# Fitting a nanobody to a charged helical surface

How does a binder grip helices crowded with glutamate, aspartate and lysine? Charged groups are comfortable in water and costly to bury without a partner, and this site offers few nonpolar side chains between them. The target is a nucleotide modification associated domain-containing protein from Bacillota, and the binder is a nanobody, numbered sequentially along its chain.

Target: MMKNNNKFDRHKQLCEELNEVYKAKNIAYGDSFGKTFQELGVISAVTRMYDKFNRIKALSTGAENKVMDESLKDTFKDMANYCLMTLIELEIQEQRGSEDVE

Starting nanobody: QVQLVESGGGLVQAGGSLRLSCAASGFTEVVWRMEWYRQAPGKEREGVASIFTTGHGTRYADSVKGRFTISRDNAKNTVYLQMNSLKPEDTAVYYCNVKAFGPGDSSYNYWGQGTQVTVSA

Predicted complex (target, then binder):
Amino acid sequence: MMKNNNKFDRHKQLCEELNEVYKAKNIAYGDSFGKTFQELGVISAVTRMYDKFNRIKALSTGAENKVMDESLKDTFKDMANYCLMTLIELEIQEQRGSEDVE
Amino acid sequence: QVQLVESGGGLVQAGGSLRLSCAASGFTEVVWRMEWYRQAPGKEREGVASIFTTGHGTRYADSVKGRFTISRDNAKNTVYLQMNSLKPEDTAVYYCNVKAFGPGDSSYNYWGQGTQVTVSA
């Protein structure tokens, strides 16, 4: 059982883990999320998050295959990163809009 | 064929040292995290140490901080656990774990078969 102070530390550690897997995927595959977002807008991010949500539902109900290479925690991390990546793209759009306005 | 091969376990007196190795091979997936776990008789498996592949980020269980050091070989998918100042409570089977991802949304967790570490009083 964690005390409240331990939860603050765990939250910070999980944020670091999210950044590490994000960097590894970006190095391996490039920034396809950003490119798709720029072309299709926020709906591309929503679609990816919707797939992750369905997977979380399946893992949570115990209907999953007994042999699992993935885990509920990993799927939640993917969802969290899609949210953070979406925020990054929205900030970039806001910056470009600001720079275009005199 | 994915293979994880642990080595370096054995019997050692309290206060002694051991170095565990885990050679990981056969991946088509991208490894992003390598870890050591241990399981003592009658206890649940617990995390011991972990290292990320994209930087020097390491983490340790409180019970091993300052005594154990995780490291990896830059040229190979090999992870090490240097165990110093060993105590009888460190007695366990030690497992290597590798986290990887493939194209799309796939994630993979691979486990070695384990290596026994026994620390005598």
């Amino acid at each position: 059982m964690m005390k409240n102070n331990n939860k603050f530390d765990r939250h910070k550690q999980l944020c670091e883990e999210l950044n590490e897997v994000y960097k590894a995927k970006n190095i391996a595959y490039g920034d396809s999320f950003g490119k798709t977002f720029q072309e299709l807008g926020v709906i591309s991010a929503v679609t990816r998050m919707y797939d992750k949500f369905n997977r979380i539902k399946a893992l949570s109900t115990g209907a999953e295959n007994k042999v699992m290479d993935e885990s509920l925690k990993d799927t939640f991390k993917d969802m969290a990163n899609y949210c953070l990546m979406t925020l990054i793209e929205l900030e970039i759009q806001e910056q470009r809009g600001s720079e275009d306005v005199e | 064929q994915v293979q994880l091969v642990e080595s370096g376990g054995g019997l050692v007196q309290a206060g002694g040292s051991l170095r565990l190795s885990c050679a990981a091979s056969g991946f088509t997936e991208v490894v992003w995290r390598m870890e050591w776990y241990r399981q003592a008789p009658g206890k649940e498996r617990e995390g011991v140490a972990s290292i990320f592949t994209t930087g020097h980020g390491t983490r340790y269980a409180d019970s091993v901080k300052g005594r154990f050091t995780i490291s990896r070989d830059n040229a190979k998918n090999t992870v090490y656990l240097q165990m110093n100042s060993l105590k009888p409570e460190d007695t366990a089977v030690y497992y290597c774990n590798v986290k990887a991802f493939g194209p799309g949304d796939s994630s993979y967790n691979y486990w070695g078969q384990g290596t026994q570490v026994t620390v005598s009083a």

Every structure and verdict here comes from computation, with no affinity measured.

At the outset, the binder's CDR1 touches target E17, V21 and A28, CDR2 lies along the helix from Q13 to A24, and CDR3 reaches Y29, D69 and Y82, among others. Each design makes one replacement in the best design so far and is judged against it.

## Design 1: P103N

P103, in CDR3, only grazes target Y29. How does P103N look for binding?

Result: Poor; predicted binding deteriorates. Asparagine also just brushes Y29, while binder F101 loses target A28 and binder S107 loses target E70. Removing proline's constraint may unsettle this version of the loop.

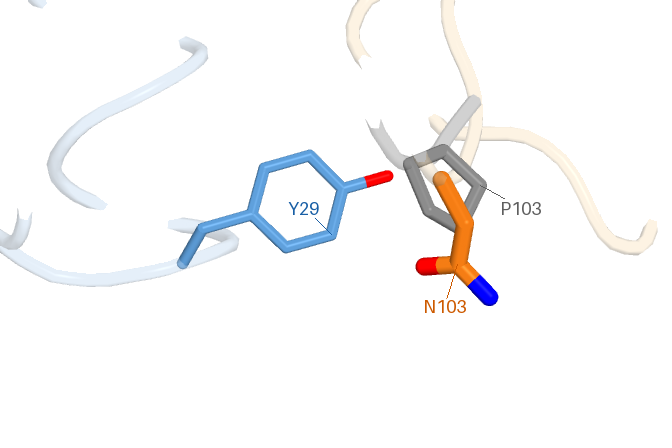
P103N near target Y29, with the old side chain gray, the new one orange and target residues blue. Here and below, any dashes link polar atoms that lie close in one sampled model; only those that persist from model to model count as bonds in the text.

## Design 2: D105N

D105, in CDR3, hydrogen-bonds to target Y82. Is D105N deleterious to binding?

Result: Yes, it is predicted to be, and no reliable pose emerges. Asparagine can still hydrogen-bond, so the missing negative charge probably matters, with target lysines nearby.

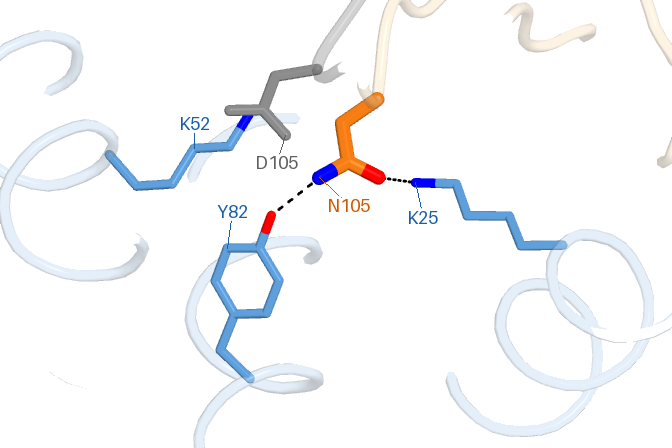
D105N with target K25, K52 and Y82.

## Design 3: F52K

F52, in CDR2, rests against target E17 and E20. Does F52K leave binding increased, decreased or unchanged?

Result: Sharply decreased in the prediction, with no dependable placement. Lysine seems a natural partner for glutamates, but the ring may be valuable for covering their carbon stems.

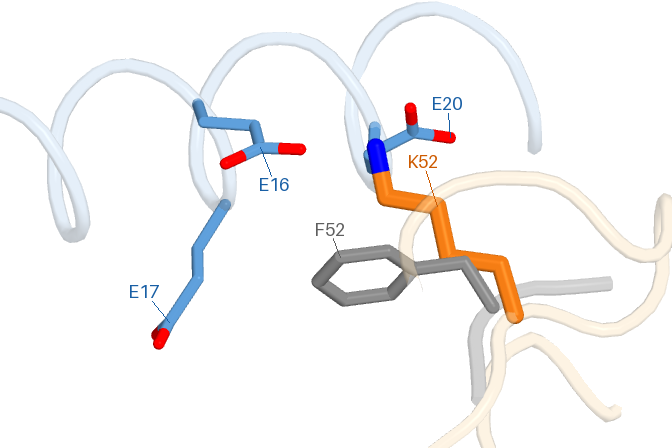
F52K laid onto the earlier design's pose, beside target E16, E17 and E20.

## Design 4: F101I

F101, in CDR3, lies against target A24, K25, A28 and Y29. Is binding impaired by F101I?

Result: Not at all; predicted binding is enhanced, and F101I is carried forward. Isoleucine contacts target V21 and K25, and its backbone hydrogen-bonds to Y29. Binder V30 gains packing and a backbone hydrogen bond with Y29, and binder P103 settles against it too, though binder S107 loses target E70. The smaller side chain may let the loops sit closer.

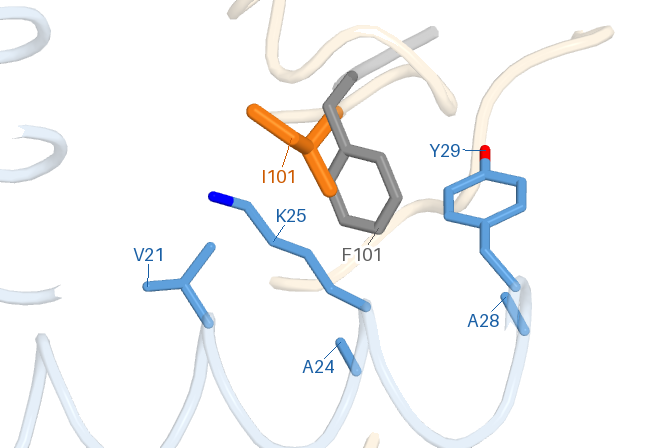
F101I among target V21, A24, K25, A28 and Y29.

## Design 5: F52Y

Binder F52 still covers target E17 and E20. How does adding a hydroxyl, with F52Y, look?

Result: Poor; modelled binding deteriorates. Tyrosine keeps only E20. Binder R33 loses its packing and binder R59 its salt bridge with target E17, although binder W32 gains E17 and R59 hydrogen-bonds to target Q13. The polar tip seems to disturb the arrangement around E17.

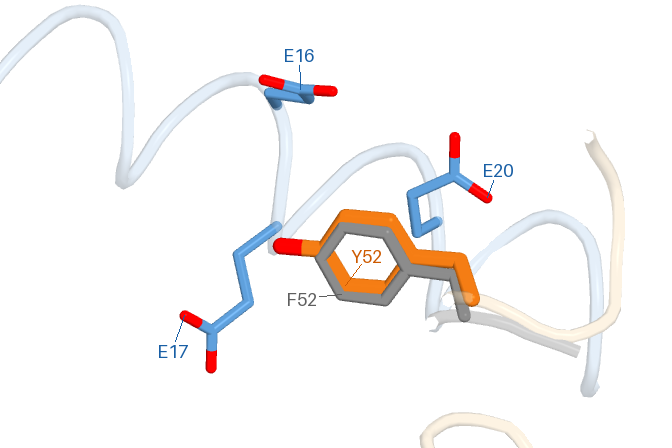
F52Y beside target E16, E17 and E20.

## Design 6: G102L

G102, in CDR3, hardly reaches target Y29. Is G102L deleterious?

Result: Yes, predicted binding weakens. Leucine merely skims target K25 and Y29, adding bulk with little packing in return. The loop may need glycine's backbone freedom.

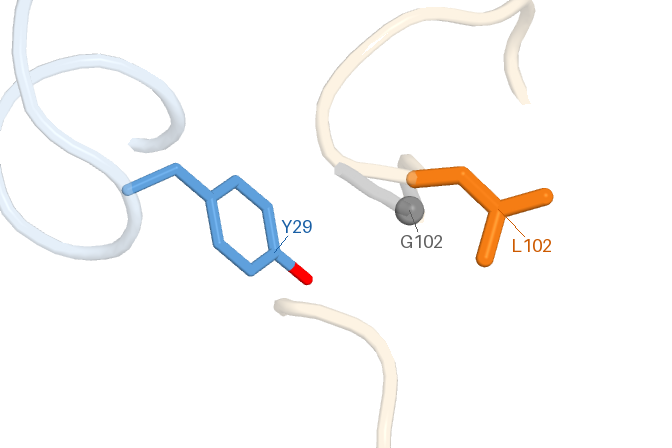
G102L near target Y29.

## Design 7: G55L

G55, in CDR2, makes glancing contact with target E20. Is binding increased, decreased or unchanged by G55L?

Result: Greatly decreased, by computation, with no trustworthy pose. So faint a contact explains little; perhaps this turn requires backbone angles that leucine adopts poorly.

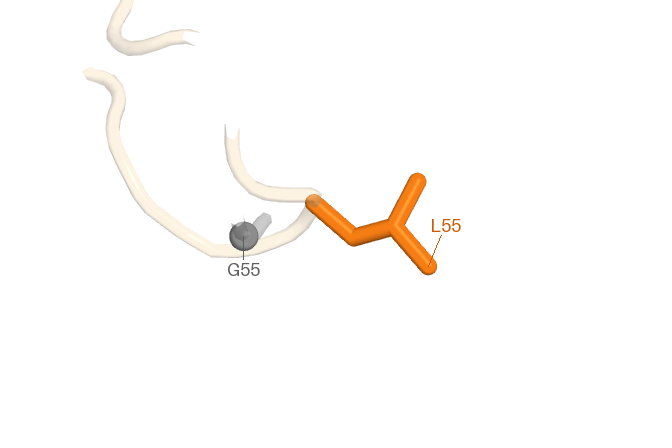
G55L, with no target residue close enough to draw.

## Design 8: I101D

Binder I101 touches target V21 and K25, with a backbone hydrogen bond to Y29. Is binding impaired by I101D?

Result: Yes, severely in the model, which finds no convincing pose. Aspartate might pair with K25, but it probably pays heavily for leaving water to sit against valine and a lysine stem.

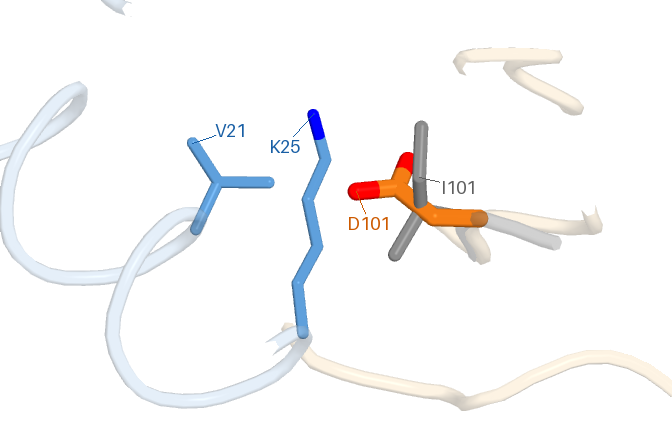
I101D laid onto the earlier design's pose, beside target V21 and K25.

## Design 9: F52R

Binder F52 has target E17 and E20 against its ring. What is the outlook for F52R?

Result: Very poor; predicted binding falls steeply and the pose is uncertain. As with lysine, opposite charge apparently cannot substitute for the ring's fit.

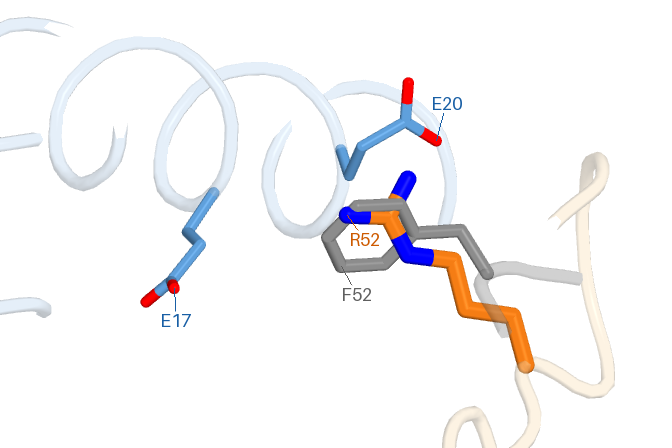
F52R with target E17 and E20.

## Design 10: S107R

S107, in CDR3, now sits against target D74. Is S107R deleterious?

Result: No, it is predicted to be advantageous, and it joins the best design so far. Arginine keeps D74 and forms a salt bridge with target D78, which likely drives the gain. Binder D105 pairs with target K52, while also nearing the like-charged D78. Binder R33 moves away from positive target K77, and contacts with target E17 reshuffle, W32 gaining one as R33 and R59 each lose one.

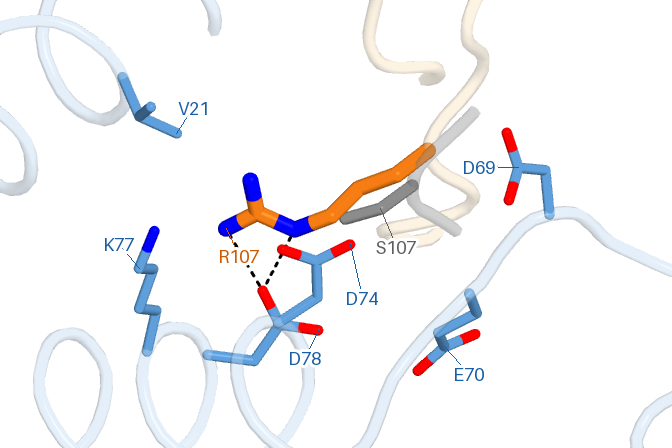
S107R with target V21, D69, E70, D74, K77 and D78.

## Design 11: R107L

Binder R107 leans on target D74 and pairs with D78. How would you classify binding after R107L: increased, decreased or unchanged?

Result: Heavily decreased in the prediction, without a credible pose. Leucine offers the aspartates neither charge nor hydrogen bonds, suggesting that bulk alone does not serve here.

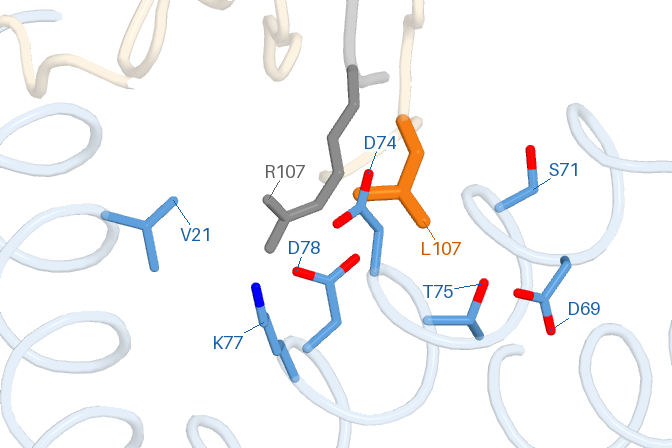
R107L with target V21, D69, S71, D74, T75, K77 and D78.

## Design 12: P103H

Binder P103 now rests on target Y29. Is binding impaired by P103H?

Result: No, predicted binding is roughly preserved. Histidine makes the same contact, so proline appears dispensable in this setting, but the replacement is not kept.

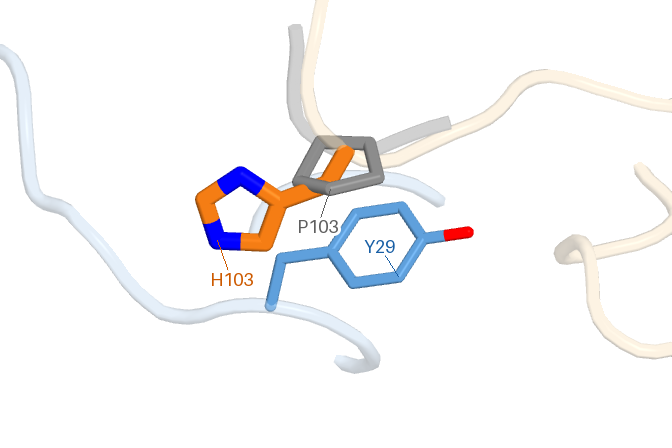
P103H against target Y29.

## Design 13: I101Y

At this stage binder I101 contacts target K25 and keeps its backbone bond to Y29. How does I101Y look?

Result: Poor; computed binding declines. Tyrosine retains both contacts and adds target V21, while binder R107 gains a hydrogen bond to the backbone of target D74. The contacts do not explain the decline, though phenylalanine also trailed isoleucine, hinting that a ring is too bulky.

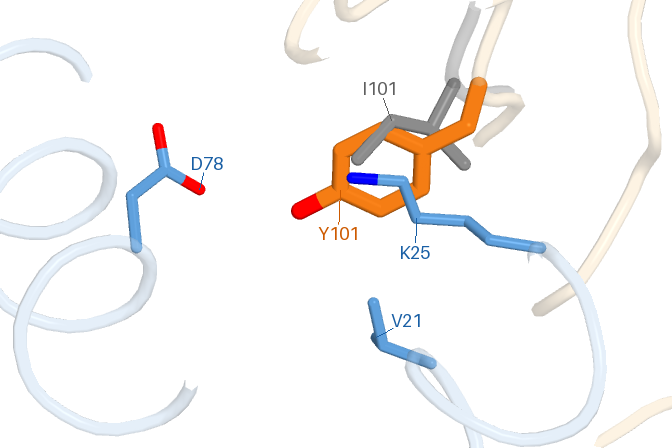
I101Y with target V21, K25 and D78.

## Design 14: Y108E

Y108, in CDR3, touched target D69 at the start but now has no consistent partner. Is Y108E deleterious?

Result: No, it is about neutral in the prediction and is not adopted. Glutamate finds no lasting contact either, which probably explains the tolerance.

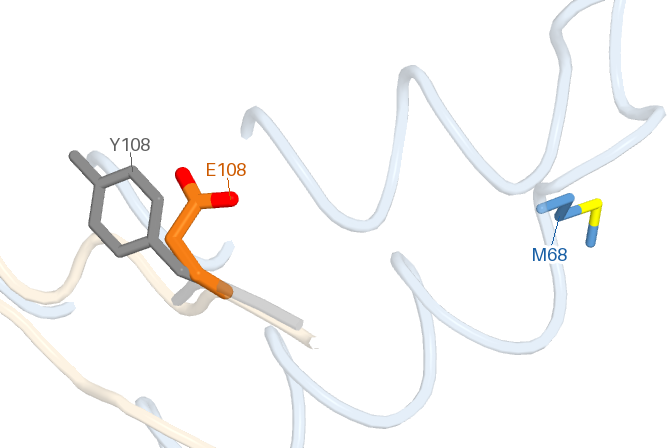
Y108E near target M68.

## Design 15: R107E

Binder R107 sets a positive charge beside target D74 and D78. Does R107E increase binding, decrease it or leave it unchanged?

Result: Predicted binding decreases greatly. Glutamate still touches D74 but places negative charge near both aspartates, and binder D105 loses its salt bridge to target K52. Binder R59 regains target E17, yet repulsion probably dominates.

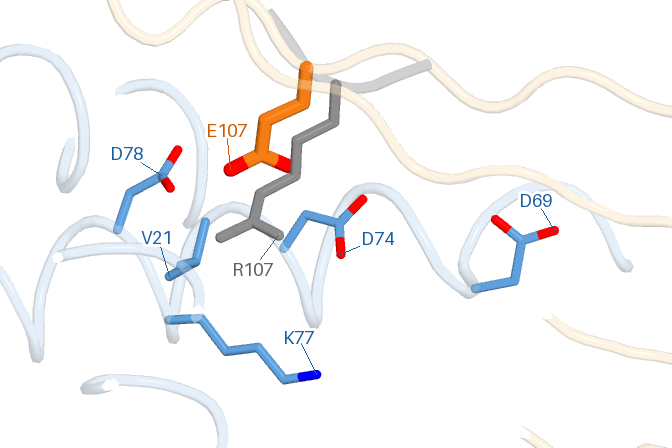
R107E with target V21, D69, D74, K77 and D78.

## Design 16: F52N

Binder F52 continues to span target E17 and E20. Is binding impaired by F52N?

Result: Yes, modelled binding is impaired. Asparagine touches only E20, and binder R59 loses a hydrogen bond to the backbone of target Q13. A small polar group seems unable to cover both stems.

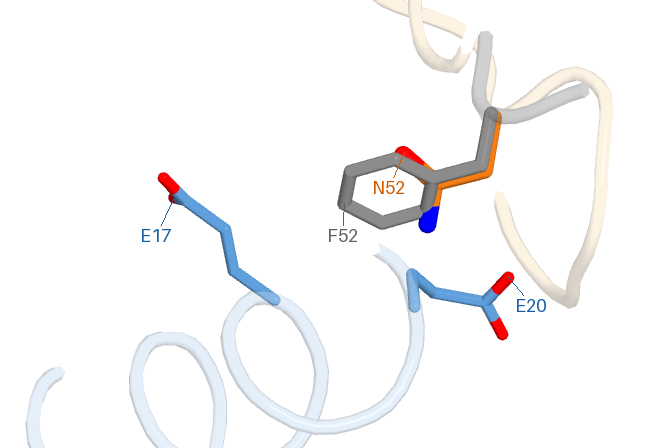
F52N beside target E17 and E20.

## Design 17: G102Y

Binder G102 lightly brushes target K25 and Y29. How does G102Y look for binding?

Result: Very poor; predicted binding deteriorates badly. Tyrosine makes only the same marginal contacts. Taken with leucine, this suggests a cost in loop shape.

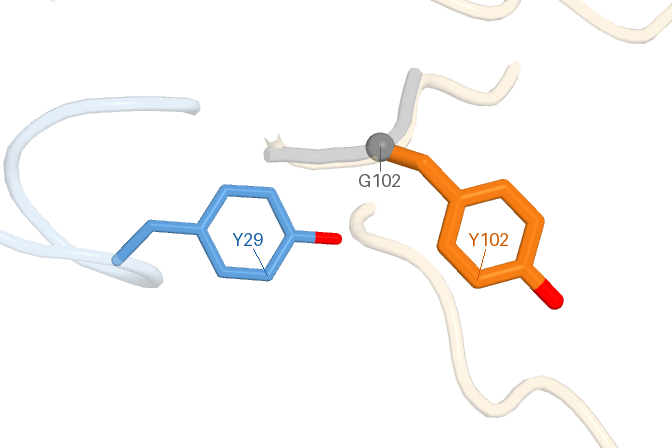
G102Y near target Y29.

## Design 18: F52H

Binder F52 presents a nonpolar ring to target E17 and E20. Is the smaller ring of F52H deleterious?

Result: Yes, strongly so by prediction, and no reliable pose is found. All five replacements here add polarity or charge, so phenylalanine's wholly nonpolar face may be what counts.

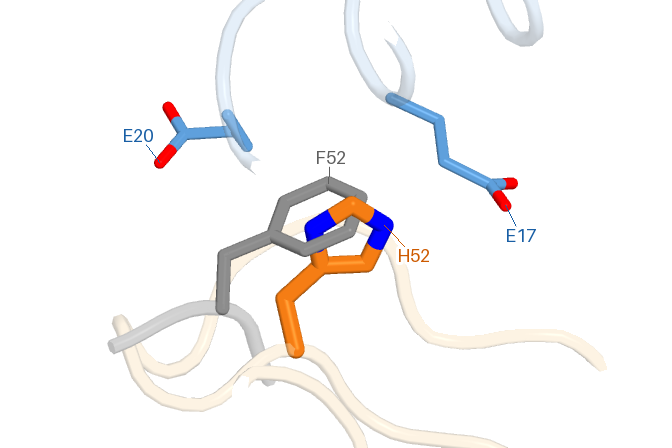
F52H with target E17 and E20.

## Design 19: P103N

Binder P103 lies against target Y29, in a loop now carrying F101I and S107R. Is binding increased, decreased or unchanged by P103N?

Result: Increased in the prediction, and the replacement is kept. Asparagine rests on Y29 as proline did, so the contacts leave the gain unexplained. The same replacement hurt in design 1, showing that its effect depends on the surrounding sequence.

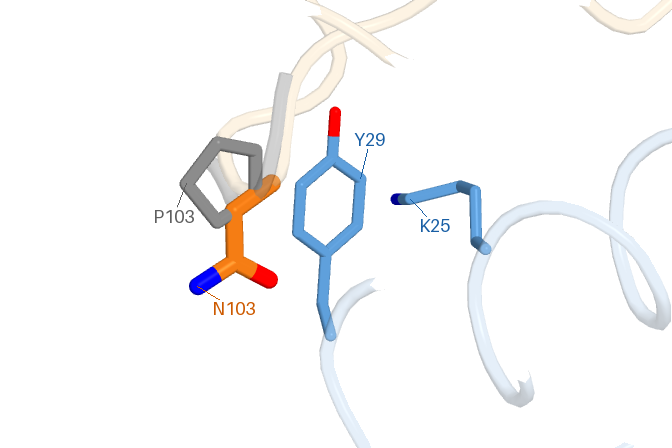
P103N with target K25 and Y29.

## What the target asks of a binder

The best design overall carries F101I+P103N+S107R. Its predicted binding is far better than the starting nanobody's, with moderate confidence in the modelled interface.

Final nanobody: QVQLVESGGGLVQAGGSLRLSCAASGFTEVVWRMEWYRQAPGKEREGVASIFTTGHGTRYADSVKGRFTISRDNAKNTVYLQMNSLKPEDTAVYYCNVKAIGNGDSRYNYWGQGTQVTVSA

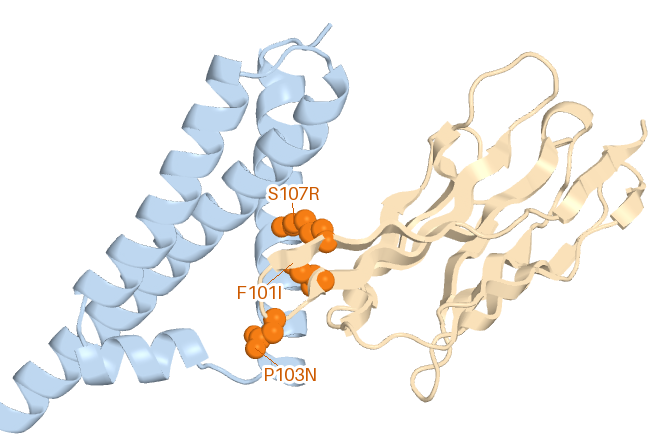
The final complex, with the target pale blue, the binder pale orange and side chains that differ from the start as orange spheres.

The predictions favor complementary charges in CDR3: arginine at binder 107, pairing with target D74 and D78, and aspartate at binder 105, pairing with target K25 and K52 and hydrogen-bonding to Y82. They favor nonpolar side chains against the stems of charged residues, with phenylalanine at binder 52 over target E17 and E20, and compact isoleucine at binder 101 against target K25. Asparagine at binder 103, on target Y29, is preferred only in the remodelled loop.

Binder V30, W32, R33, T54 and R59 also carry the modelled interface along the target from Q13 to Y29, though none is varied here. Binder 108 appears tolerant.

The predictions argue against polar or charged replacements at binder 52, a ring or an acid at 101, loss of the charge at 105 or 107, and bulk in place of the glycines at 55 and 102. On this surface, a nearby opposite charge is not reason enough to give up a well-fitted nonpolar side chain.